# Nanobody mutations against a DUF4176 protein

The target is a bacterial DUF4176 domain-containing protein.

Target sequence: MKEVYFPELSDKIVLIYLSNRTSEETVVLENASFQIQGDKTFLVGRIAEGTTPNDWASGVSTAISWDSIEQYLVFDSLQEYMDRIARSYTGENFN

Starting nanobody, numbered sequentially: QVQLQESGGGLVQAGGSLRLSCAASGSISGIVAMDWDRQAPGKQRELVATILSGGSTNYADSVKGRFTISRDNAKNTVYLQMNSLKPEDTAVYYCNALKLKGAIPVRRYWGQGTQVTVSS

Co-folded model of the target and the binder:
Amino acid sequence: MKEVYFPELSDKIVLIYLSNRTSEETVVLENASFQIQGDKTFLVGRIAEGTTPNDWASGVSTAISWDSIEQYLVFDSLQEYMDRIARSYTGENFN
Amino acid sequence: QVQLQESGGGLVQAGGSLRLSCAASGSISGIVAMDWDRQAPGKQRELVATILSGGSTNYADSVKGRFTISRDNAKNTVYLQMNSLKPEDTAVYYCNALKLKGAIPVRRYWGQGTQVTVSS
């Protein structure tokens, strides 16, 4: 039986794209870790500040089923995440 | 929703200085950049200066070395220090903020503008 490996994400910012959702239906976590709850694997963390409408969920603890994750991106910090977003839109005209 | 209020405009002689302020209020979490733009009569609006949430700045070539953008996070206020003003700097100056709408889509919020007039 092969050993199950989970990457260390506790000091990272994780942008998560969910299965069967649009690319605009994402979750951004801080303090993330993988946890087994029952027979299922979850990615557990807190909702990052500034990443929900009117910041309604900032700091809220959540658990996302591993089976629901289509893709995730890892950033070294919330500031890096925000700077990358800003650089991609700086200089663009928005109507 | 983000509200932006500019202040500090006015009439100044060529060679003089002004400091513009832009106070942000409301739902300000998730602002990733703040800009100053300007629009002179009969001209298109142009970007003057940008400050990113991480503190990096960028300037239009026409104002480099004369204008400085800065931020006071405690007051949620961005400043534009304008030195060595020229008549060509005469314009309405607009503050704007780029904010995340959800994780990726962004939205830009604008203030109402403040007039700067530089007389020769």

All structures are computed, and each change in binding reflects a model's assessment of the predicted interface rather than a measurement.

## 1. What does L98->I do in CDR3?

Predicted affinity is lower, so the starting design remains the incumbent. Binder L98 only grazes target A86 and Y89, and the variant cannot be placed reliably on the target. Such light contacts do not explain the loss.

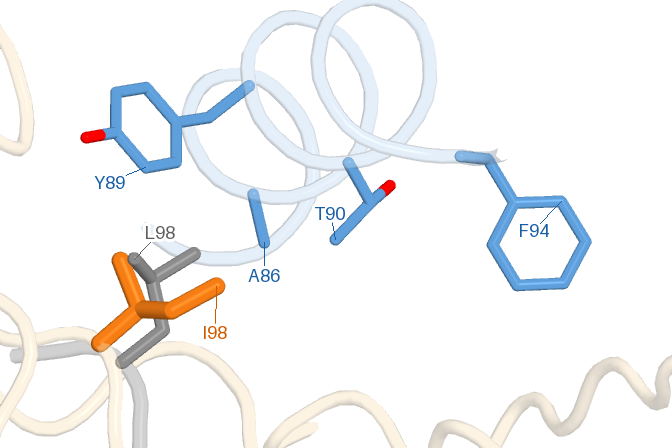
L98->I near target A86, Y89 and F94, with the old side chain gray, the new one orange and target residues blue. Each close-up shows one of several predicted models, with close polar atoms joined by dashes; only those that persist from model to model count as bonds in the text.

## 2. How does G54->T in CDR2 fare?

Computed binding goes down, and glycine stays. The backbone of binder G54 hydrogen-bonds to target D83, whereas the variant has no dependable pose. Threonine branches close to the backbone and may disfavor the loop shape behind that bond.

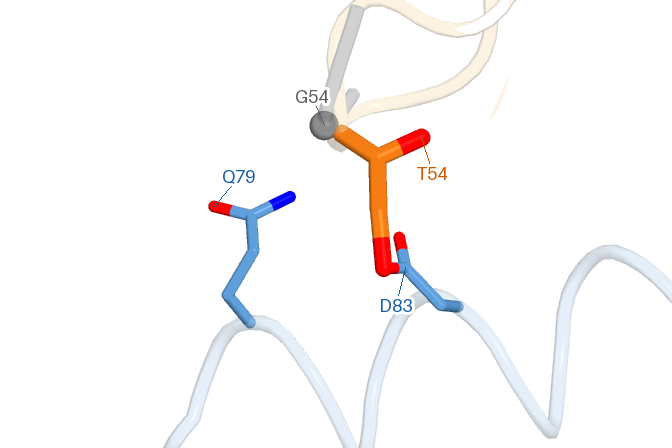
G54->T beside target Q79 and D83.

## 3. What follows from P105->T in CDR3?

The variant is predicted to bind much more tightly and becomes the incumbent. Binder P105 rests against target E24, while T105 only brushes target Y89. The new contacts arise nearby: binder L100 meets target Y81, and binder I104 meets target L15. Removing the rigid proline ring may let CDR3 settle its hydrophobic side chains onto the target.

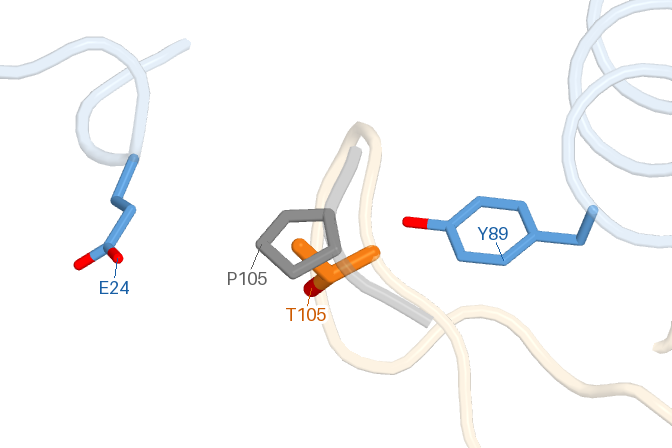
P105->T with target E24 and Y89.

## 4. What happens with S29->H, G30->D, G54->N and V106->T?

Predicted binding is far weaker, and the set is dropped. In the incumbent, S29 touches target E49 and hydrogen-bonds to target D55, G30 skims target G50 and M82, G54 bonds to target D83, and V106 leans on target Y89. The variant's placement is uncertain. An aspartate near the acidic target loop could be unfavorable, but no single mutation can be blamed.

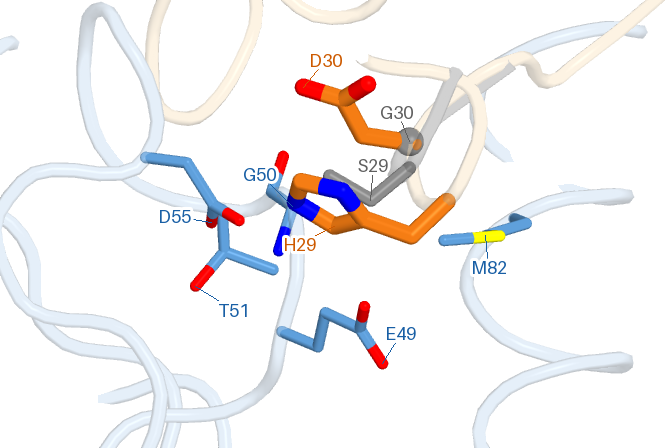
S29->H and G30->D overlaid on the incumbent's pose, near target E49, G50, D55 and M82.

## 5. What does I104->T do in CDR3?

Predicted affinity is about the same, and isoleucine stays. Binder T104 keeps the contact with target I85 and the backbone hydrogen bond to target Y89. It loses target L15, while binder L100 picks up target G50. A backbone bond needs no particular side chain, which may explain the tolerance.

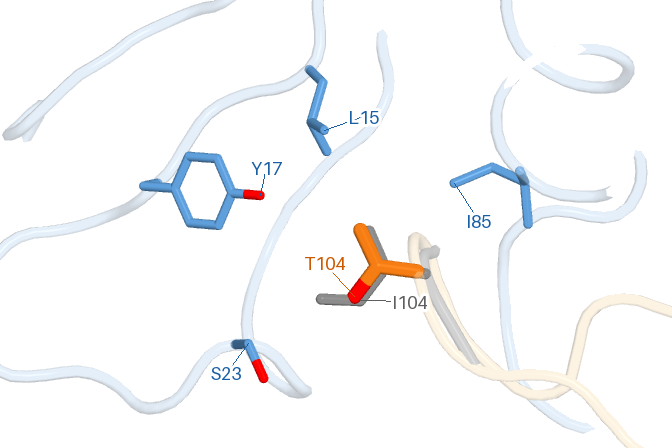
I104->T among target L15, Y17 and I85.

## 6. How does L52->A in CDR2 fare?

This variant is predicted to bind more weakly and is set aside. Binder L52 lies against target D83, R87 and F94, whereas alanine scarcely reaches D83. Binder T50 and S56 also lose target F94, and S56 loses its hydrogen bond to target R87. Leucine's bulk probably helps seat this whole stretch of CDR2.

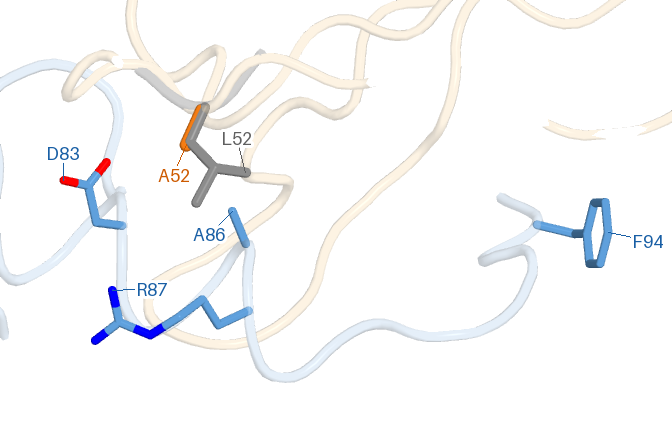
L52->A facing target D83, R87 and F94.

## 7. What comes of V32->A, G102->M, A103->L and I104->L?

Computed binding goes down sharply, so the incumbent stands. Its V32 sits on target M82 and A86, and its G102 lightly touches the target loop around T51. The backbone of binder A103 hydrogen-bonds to target T51 and Y81, and binder I104 engages target L15, I85 and Y89. No reliable pose emerges for the variant. Lost hydrophobic contact in CDR1 and crowding in CDR3 are both plausible causes.

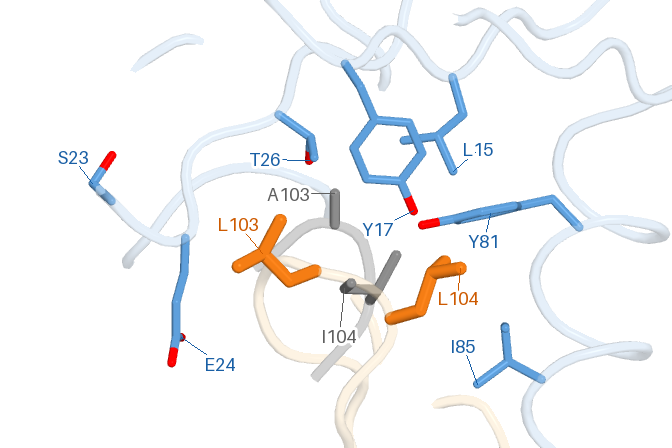
I104->L and A103->L near target L15, Y17, Y81 and I85.

## 8. What about G30->N, V32->F, T57->W and G102->N?

Predicted affinity is much lower, and none is kept. Both binder glycines lie close to target G50, binder V32 contacts target M82 and A86, and binder T57 shares a backbone hydrogen bond with target N95. Every mutation adds bulk, so crowding is possible, though the variant's pose is too uncertain to show where.

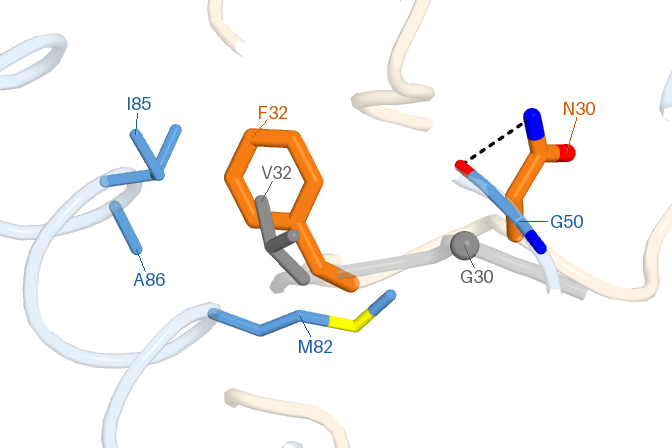
V32->F and G30->N with target G50, M82, I85 and A86.

## 9. What does L100->E do in CDR3?

Predicted binding is much weaker, and leucine stays. Binder L100 nestles against target T51, Y81 and I85, while the glutamate variant finds no convincing placement. Burying a charge on this largely nonpolar patch, with no positive partner, is probably costly.

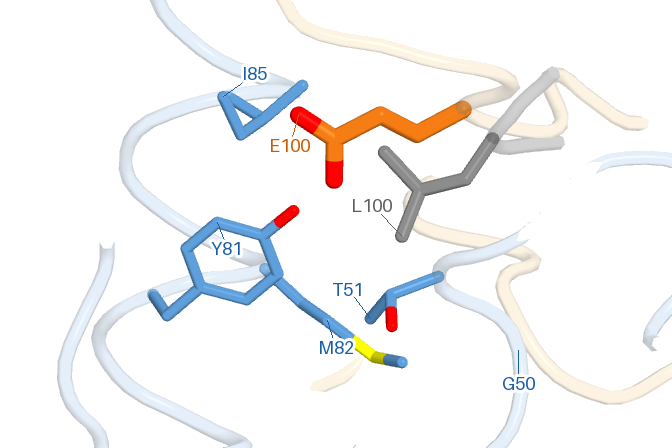
L100->E overlaid on the incumbent's pose, among target T51, Y81, M82 and I85.

## 10. How do T50->S, L52->F, S53->R and G54->I act together?

Computed binding goes down, leaving the incumbent in place. Binder S50 no longer holds target F94, and binder F52 exchanges target D83 and F94 for A86 while keeping R87. Binder R53 touches target M82 and binder I54 touches target Q79 and D83, but the hydrogen bonds from both positions vanish. The new packing apparently fails to repay these CDR2 losses.

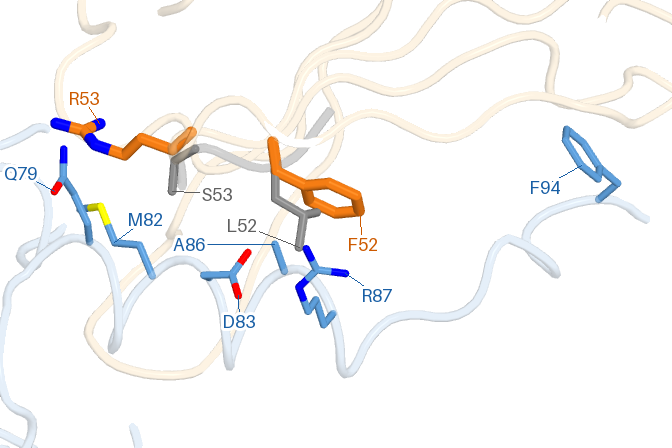
L52->F and S53->R beside target Q79, M82, D83, A86 and R87.

## 11. What follows from N58->D in CDR2?

Predicted affinity hardly moves, and the mutation is not adopted. Binder D58 still contacts target F94 but lacks asparagine's hydrogen bond to target E92, as expected when an amide donor becomes a carboxylate. Binder L52 and S56 also lose target F94, suggesting that these contacts contribute little.

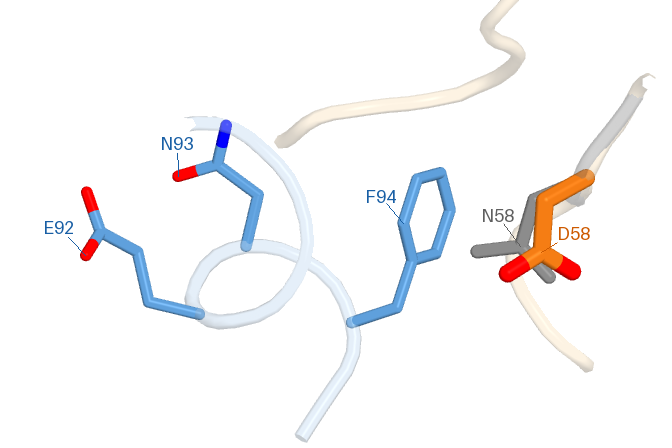
N58->D near target E92, N93 and F94.

## 12. How does S53->Y in CDR2 fare?

Predicted binding is stronger, making this the new incumbent. Binder S53 hydrogen-bonds to target Q79 and D83. Tyrosine instead spreads across target L78, Q79 and M82, with a backbone bond to D83. Binder L100 also reaches target M82, and binder S27 gains a hydrogen bond to target D55 as binder S56 loses one to target R87. The ring probably helps by covering nonpolar helix surface beyond serine's reach.

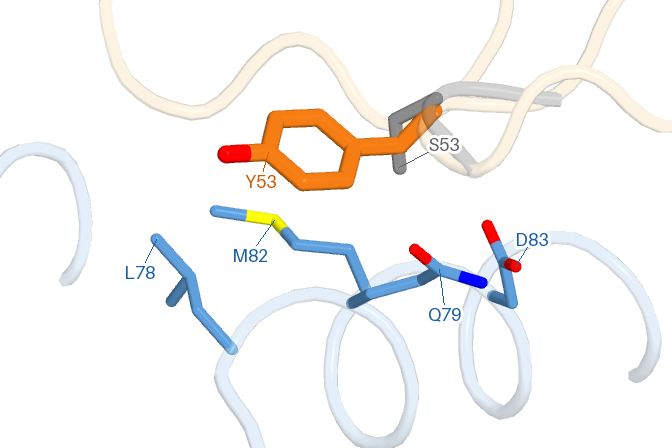
S53->Y with target L78, Q79, M82 and D83.

## 13. What does N58->D do alongside binder Y53?

Computed binding is again essentially unchanged, and the incumbent holds. Either residue contacts target F94. Binder L52 and S56 lose that ring, and binder T57 loses its backbone bond to target N95, so the target's tail seems a forgiving part of the interface.

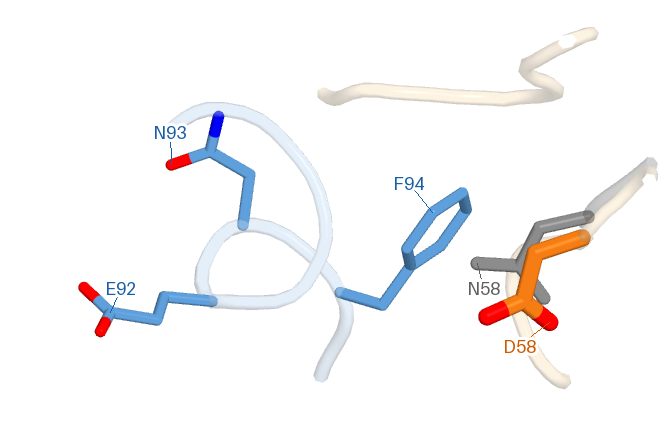
N58->D beside target E92, N93 and F94.

## 14. What happens with S29->T, G102->M, I104->A and T105->L?

The variant is predicted to bind more weakly and is discarded. Binder T29 preserves the hydrogen bond to target D55, and binder A104 preserves the backbone bond to target Y89. Binder M102 and L105 now press against target E24. Binder A103 gains target T26 but loses its backbone bond to target T51, and binder S27 loses its bond to target D55. CDR3 may shift unfavorably, but the contacts single out no cause.

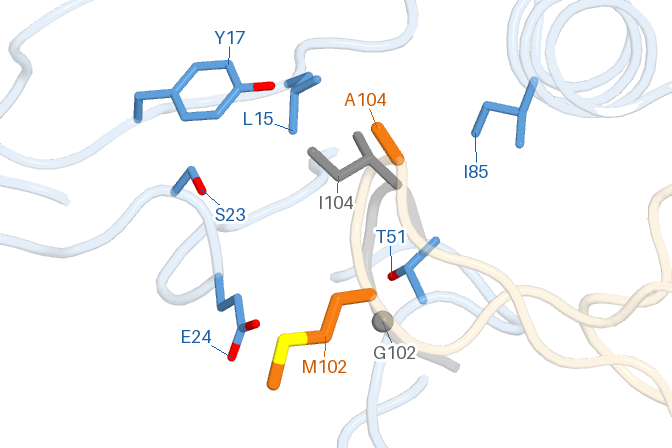
I104->A and G102->M near target L15, Y17, E24 and T51.

## 15. What comes of G54->S, N58->D, G102->T and A103->P?

Predicted affinity is higher, and all four mutations enter the incumbent. Binder S54 keeps the backbone bond to target D83, adds a side-chain bond to it, and touches target Q79. Binder P103 gives up the backbone bond to target T51, retains the one to Y81, and rests on target T26 and V28. Binder I104 gains target Y17, while binder D58 and T102 only graze target F94 and E24, respectively.

Serine's hydroxyl and proline's nonpolar ring are plausible contributors, though neither is tested alone. N58->D by itself is neutral in the earlier variants.

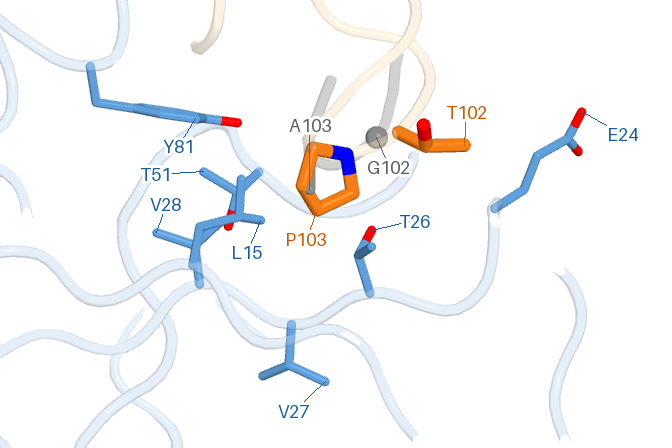
A103->P and G102->T among target E24, T26, V28, T51 and Y81.

## 16. What about A33->S, S56->I, I104->T and R107->D?

Predicted binding stays level, and the incumbent is retained. Binder position 33 still just skims target A86, position 56 does the same at target D83 and R87, and position 107 has no lasting contact. Binder T104 keeps isoleucine's contacts with target L15, Y17 and Y89. The main interactions survive, which probably explains the result.

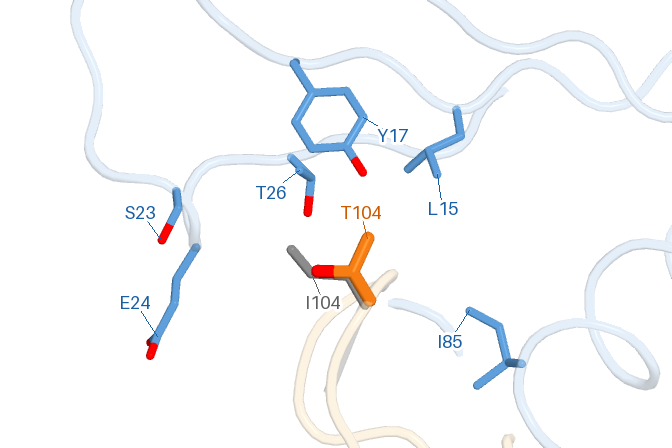
I104->T with target L15, Y17 and I85.

## 17. How do G30->A, Y53->F, S54->N and R108->E act together?

Computed binding goes down steeply, and the set is rejected. Binder F53 loses target L78, and positions 53 and 54 both lose their backbone bonds to target D83, although the N54 side chain bonds to it. Binder L52, L98 and L100 each shed a contact with the target helix. Binder A30 meets target G50 and binder E108 hydrogen-bonds to target Y89, but the looser fit along the helix seems to outweigh these gains.

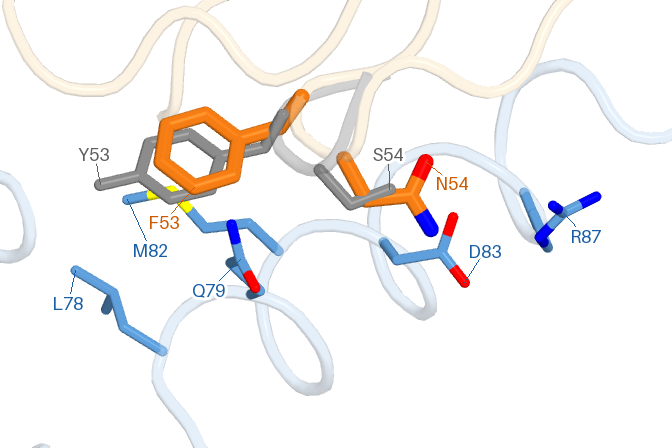
Y53->F and S54->N facing target L78, Q79, M82 and D83.

## 18. What does S54->V do in CDR2?

Predicted affinity is lower, so serine stays. Binder V54 touches target Q79 and D83 but makes none of serine's hydrogen bonds. Binder Y53 loses target L78 and its backbone bond to D83, and binder L52 also loses D83. As with threonine here, branching next to the backbone may distort the loop.

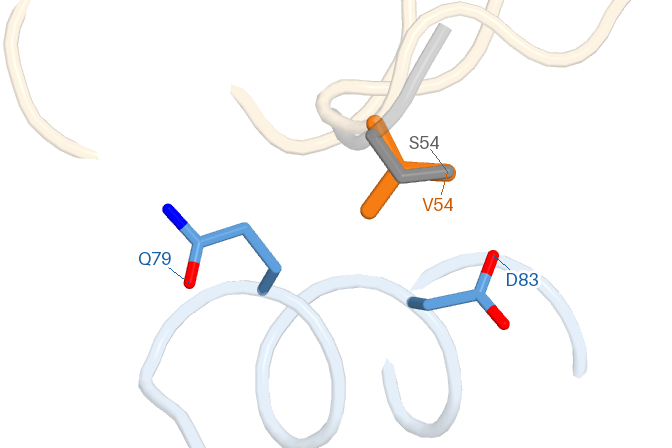
S54->V beside target Q79 and D83.

## The final design and what the target wants

The best design is variant 15, which carries S53->Y, G54->S, N58->D, G102->T, A103->P and P105->T. It is predicted to bind far more tightly than the starting nanobody, and its interface is modelled with confidence.

Final sequence: QVQLQESGGGLVQAGGSLRLSCAASGSISGIVAMDWDRQAPGKQRELVATILYSGSTDYADSVKGRFTISRDNAKNTVYLQMNSLKPEDTAVYYCNALKLKTPITVRRYWGQGTQVTVSS

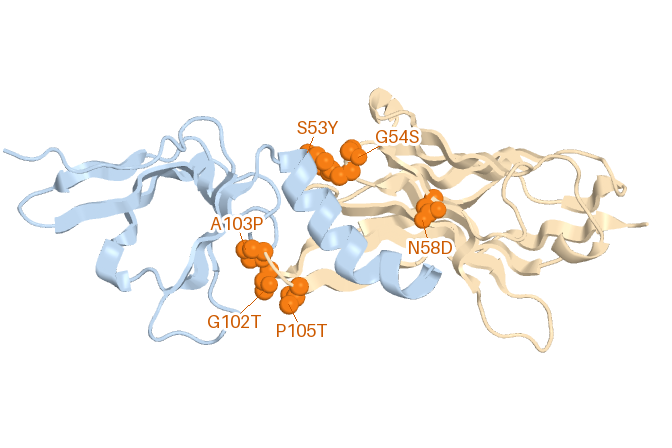
The final complex, with the target pale blue, the binder pale orange and side chains that differ from the start as orange spheres.

The predictions favor hydrophobic cover along the target helix from L78 to Y89. On the binder, that means tyrosine at 53, leucines at 52, 98 and 100, and the retained valines at 32 and 106. They also favor a small, unbranched residue such as serine at binder 54, hydrogen-bonded to target D83, while binder S29 supplies a polar link to target D55. In CDR3, threonine is preferred to proline at 105, yet proline at 103 fits against target T26 and V28. Binder 58 accepts asparagine or aspartate, and 104 accepts isoleucine or threonine.

The predictions argue against a negative charge at binder 100, alanine at 52, isoleucine at 98, and threonine or valine at 54, along with combinations that break CDR2's backbone hydrogen bonds to target D83.